Nanobody variants against very short patch repair endonuclease

The target is very short patch repair endonuclease: MDKVSSQQRSINMSKIKSKDTKPEKIVRSLLHALGYRFRLHRKTLPGTPDIILPKYKAVIFVNGCFWHGHDGCKRAAIPDTNKEFWERKISANKARDQKNIFDLEKLGYRCLVIWQCELKDKNLLIQRLLNFLTSNTI

The starting binder is a nanobody, numbered sequentially along its chain: QLQLVESGGGLVQAGGSMRLSCAASGFGDIFGMGWHRQAPGKQRELVAKIVLDYEKYDDSVKGRFTISRDNTKNTVYLQMNSLKVEDTAVYYCAAISDEDDETYDYWGQGTQVTVSS

All structures and effects on binding described here are a prediction model's plausible estimates, and none has been measured.

The first trial is K49V/V51Y, in the binder's CDR2. K49 hydrogen-bonds to the backbone of target A33 and L34, and V51 rests against the same two helical residues. The variant's predicted engagement with the target fades, and the starting design remains the running best. The variant cannot be placed reliably, so its contacts are unknown. Lost hydrogen bonds, crowding by the tyrosine, or both could be responsible.

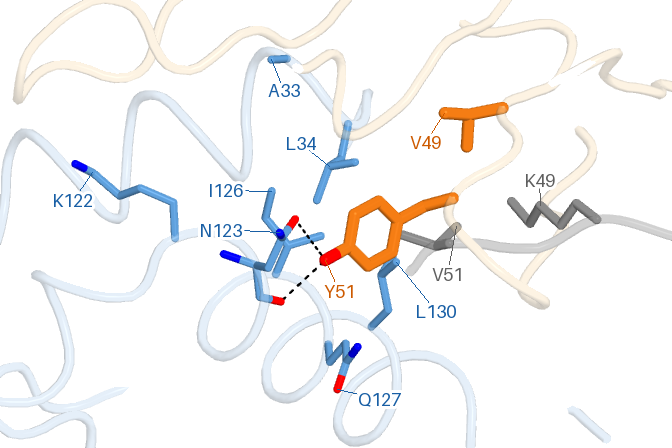
K49V/V51Y is shown near target A33, L34 and I126, with old side chains in gray, new ones in orange and target residues in blue. Only one of the repeated predictions is pictured each time, with dashes for its possible hydrogen bonds; the description keeps to bonds found in a majority of the models.

The second trial, K49W, changes only the lysine that bonds to the target backbone. With K49W, the binder is expected to bind less tightly. No dependable pose emerges, but a rigid indole is probably a poor substitute for a flexible amine that can reach backbone carbonyls.

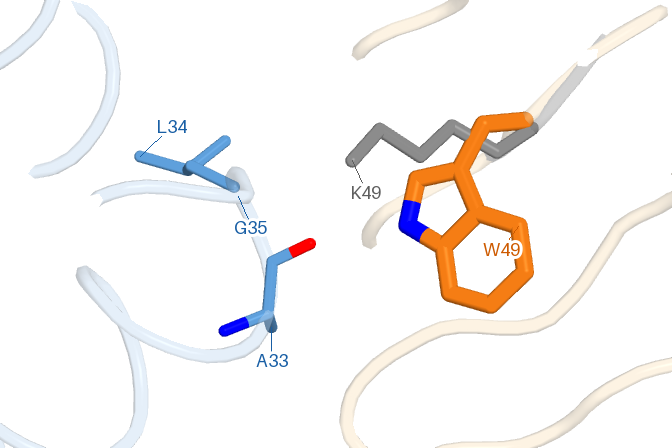
K49W is overlaid on the earlier pose beside target A33, L34 and G35.

The third trial is V51I/E102D. Binder V51 lies against target A33 and L34, while E102, in CDR3, only grazes target K25. The pair is predicted to make the binder less potent than the running best. The binding geometry is uncertain, and although both mutations are conservative, neither can be singled out as the cause.

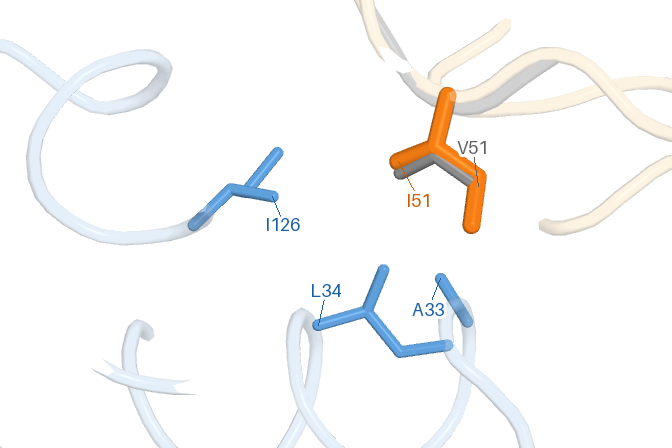
V51I is overlaid on the earlier pose near target A33, L34 and I126.

The fourth trial, K49F, puts a phenyl ring where the lysine meets the backbone of target A33 and L34. Given K49F, the model expects diminished binding, again without a trustworthy pose. Every replacement tried here removes the amine, which suggests that its hydrogen bonds matter more than hydrophobic bulk.

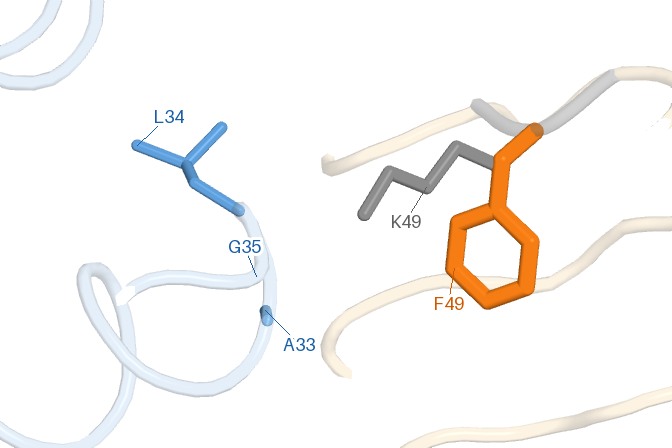
K49F is superimposed on the earlier pose beside target A33, L34 and G35.

The fifth trial is L52D/D98Q. Binder L52 leans on K122, N123 and I126 of a second target helix, and D98 forms a salt bridge with target K25. Of the running best and this variant, the better predicted binder is the running best. The new contacts are unresolved. Burying a carboxylate beside target I126 may be costly, but that effect cannot be separated from the one at position 98.

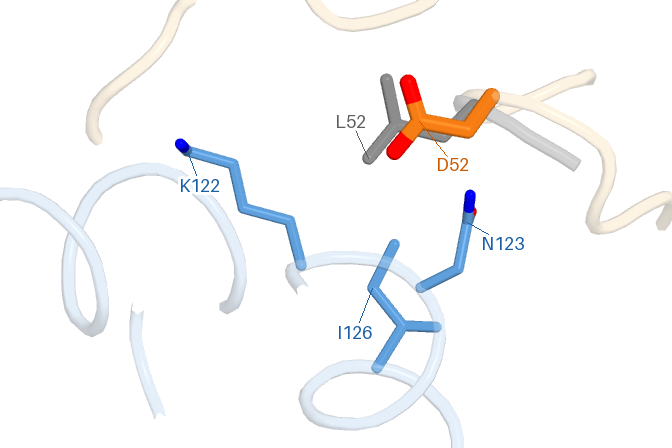
L52D is overlaid on the earlier pose near target K122, N123 and I126.

The sixth trial is D53F/D100L. Binder D53 hydrogen-bonds to target N123 through both backbone and side chain, whereas D100 has no lasting target contact. Upon this change, the complex is predicted to form less readily. The model settles on no pose, though the old contacts make position 53 the likelier cause.

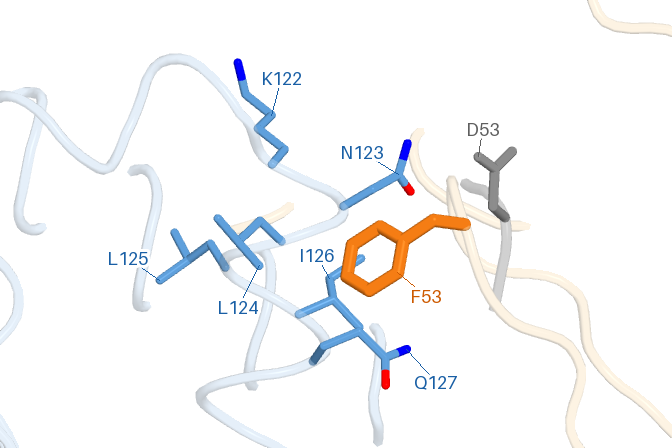
D53F is overlaid on the earlier pose along target residues K122 to Q127.

The seventh trial takes D53F alone, replacing the partner of target N123. The variant's modelled engagement with the target weakens, so this mutation is enough to do harm. No reliable structure shows why, but phenylalanine cannot reproduce the aspartate's side-chain hydrogen bond.

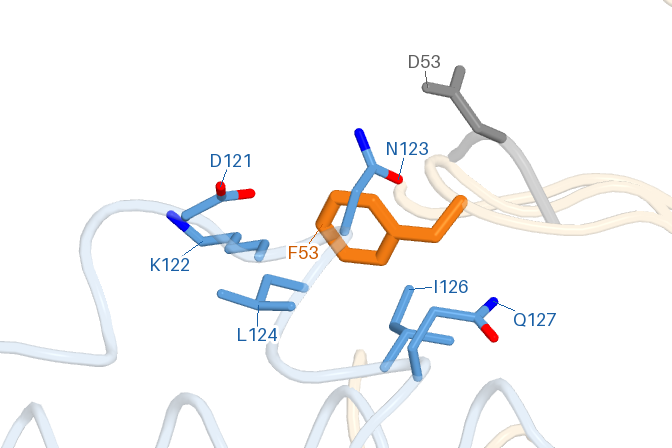
D53F alone is superimposed on the earlier pose near target K122, N123 and I126.

The eighth trial is T103D, in CDR3. The threonine hydrogen-bonds to target K25 and S29 and sits against H32. With T103D, the binder is expected to bind less tightly, and its placement is uncertain. A nearby lysine does not guarantee that an acid will suit a site, perhaps because stripping water from the carboxylate costs too much.

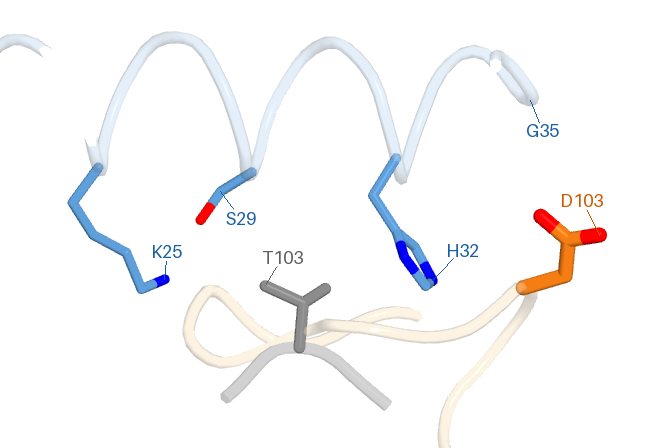
T103D is overlaid on the earlier pose near target K25, S29 and H32.

The ninth trial, D98L, exchanges the aspartate that pairs with target K25 for a hydrophobic residue. It is predicted to make the binder far more potent, and the variant becomes the running best. L98 lies against target T21 and K25, and the pose shifts so that binder F31 also reaches target I26 and L30, and binder I96 reaches target H32. Nonpolar contact with the threonine and the lysine's hydrocarbon stem, together with closer seating on the helix, probably outweighs the lost salt bridge.

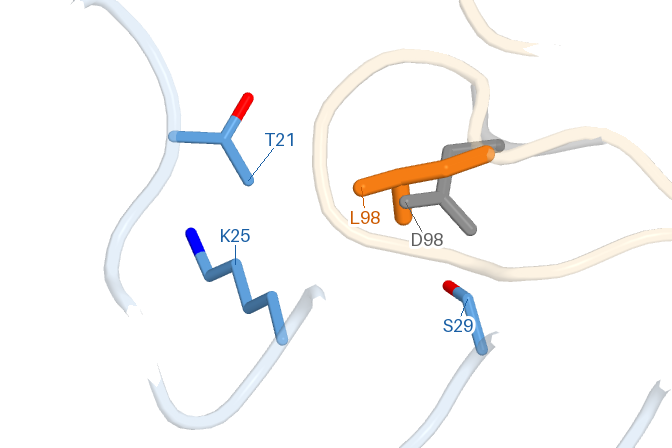
D98L is shown near target T21, K25 and S29, with the old binder laid onto the new pose.

The tenth trial adds F31V/I96V. Binder F31, in CDR1, touches target I26, S29 and L30, while I96 touches target H32 and A33. Given this pair, the model expects improved binding, and both mutations are carried forward with D98L. V31 meets target S29, L30 and A33, and V96 keeps its predecessor's partners. As the pose shifts, binder L98 gains target I26 and S29, and binder L52 gains contact with target N123. A salt bridge from binder D101 to target K25 is lost, as is the hydrogen bond from binder T103 to target S29. Smaller side chains may fit the helix more snugly, though neither mutation can be credited alone.

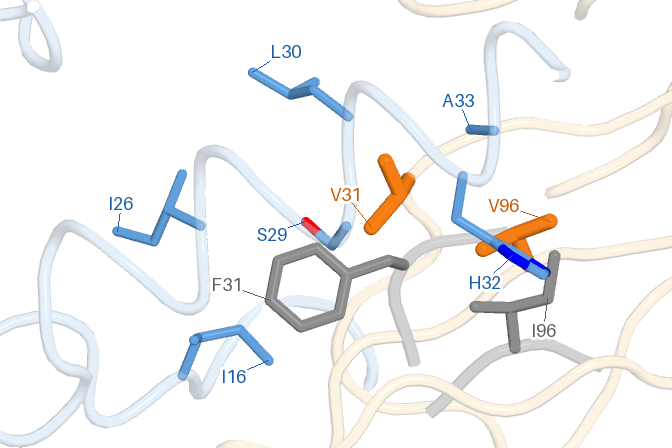
F31V/I96V is shown with target I26, S29, L30, H32 and A33.

The eleventh trial is Y104R/D105Y. Binder Y104 has no persistent target contact, while D105 touches and hydrogen-bonds to target H32. Of the two designs, the running best is predicted to bind better. Y105 still touches H32 but bonds to its backbone, and the pose moves. The backbones of binder D100 and T103 gain bonds to target K25 and H32, respectively. However, binder V96 leaves H32, and target K25 loses its backbone bond from binder D101 and its salt bridge with E102. The rearranged loop seems to give up more than it gains.

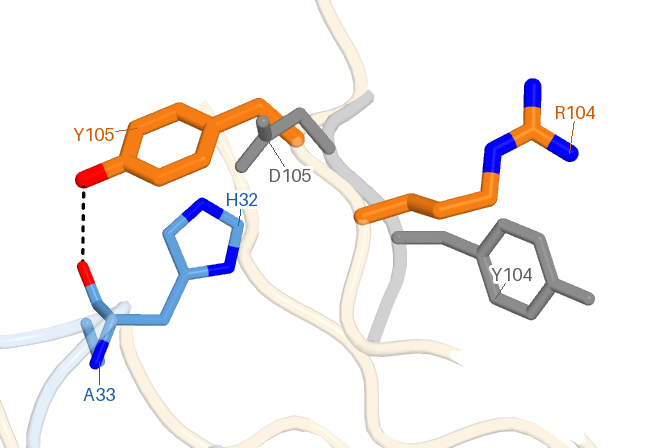
Y104R/D105Y is shown near target H32 and A33, with the old binder laid onto the new pose.

The twelfth trial is D101L/Y104S. Binder D101 hydrogen-bonds to target T21 and, through its backbone, to K25, while Y104 has no regular partner. Upon this change, the complex is expected to form less readily. L101 rests against target K25 without either bond, S104 makes no stable contact, and the shifted pose loses binder E102's salt bridge. The loss of this polar network is a plausible cause, although an indirect effect of Y104S remains possible.

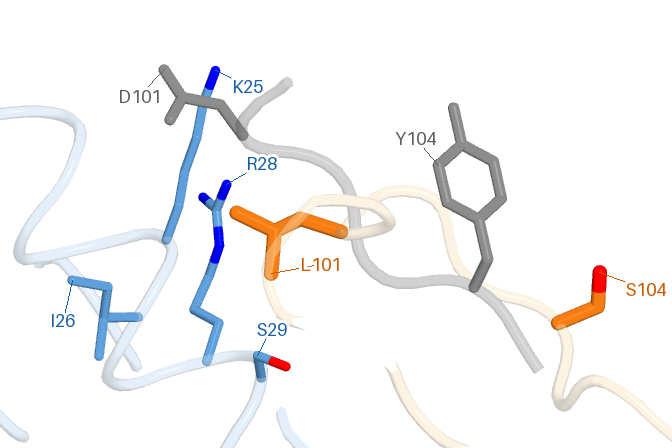
D101L/Y104S is shown near target K25, I26, R28 and S29, with the old binder laid onto the new pose.

The thirteenth trial, L98E, replaces the leucine that now contacts target I26 and S29. The variant's predicted engagement with the target declines. E98 only brushes target K25, I26 and S29. In the altered pose, binder D101 trades its backbone bond to target K25 for a salt bridge, and binder E102 loses its own bridge. Both acids fare worse than leucine at position 98, which points to a preference for nonpolar contact.

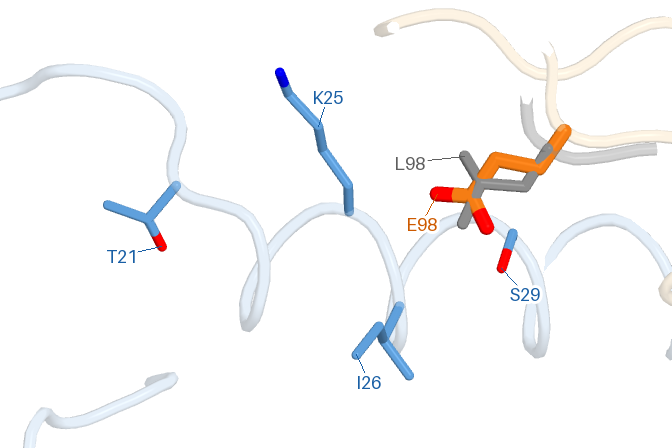
L98E is shown with target T21, K25, I26 and S29.

The fourteenth trial is I30K, at a CDR1 position with no consistent target contact. With I30K, the binder is expected to bind about as tightly, and the mutation is not kept. The lysine finds no steady partner either, which probably explains the indifference.

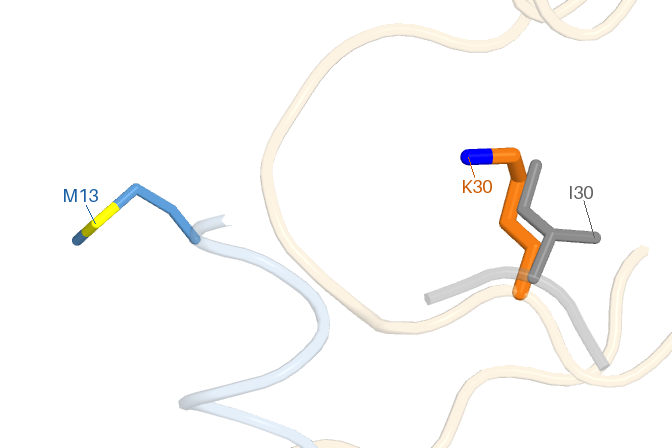
I30K is shown with target M13.

The fifteenth trial is G28S/L52Y. Binder G28, in CDR1, makes no sustained contact, and L52 lies against target K122, N123 and I126. The pair is predicted to make the binder more potent, and the variant becomes the running best. In a shifted pose, Y52 touches target L30, K122 and I126, while S28 stays unengaged. A ring spanning both helices is a likely explanation, but the serine could also help by shaping its loop.

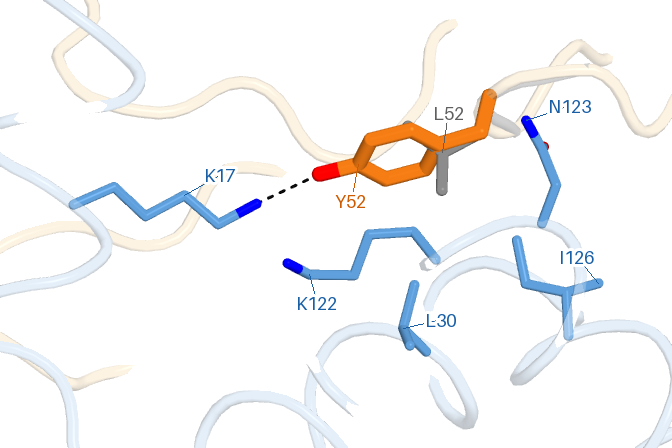
L52Y is shown near target L30, K122, N123 and I126, with the old binder laid onto the new pose.

The best design overall carries G28S/F31V/L52Y/I96V/D98L and is predicted to bind far better than the start. Its sequence is: QLQLVESGGGLVQAGGSMRLSCAASGFSDIVGMGWHRQAPGKQRELVAKIVYDYEKYDDSVKGRFTISRDNTKNTVYLQMNSLKVEDTAVYYCAAVSLEDDETYDYWGQGTQVTVSS

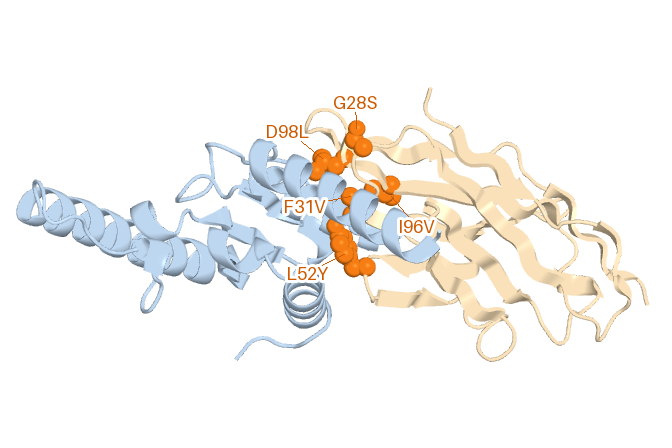
The whole final complex is shown with the target in pale blue, the binder in pale orange and the side chains that differ from the start as orange spheres.

The final interface is modelled with confidence, and the predictions favor nonpolar contact across two target helices, held in register by specific polar bonds. The clearest preference is for leucine over an acid at binder position 98, beside target T21. Compact valines at 31, 51 and 96 cover the target helix from S29 to L34, while tyrosines at 52 and 54 link that helix to the one bearing I126. The support for V31, V96 and Y52 comes only from paired mutations, and Y54 is never varied.

The favored polar anchors are binder K49 for the backbone of target A33 and L34, D53 for target N123, D101 and E102 for the target's T21 and K25 region, and D105 for target H32. The predictions argue against hydrophobic replacements at 49, phenylalanine at 53, acids at 98 and aspartate at 103, and less directly against aspartate at 52 or changes that disturb the CDR3 bonds to target K25.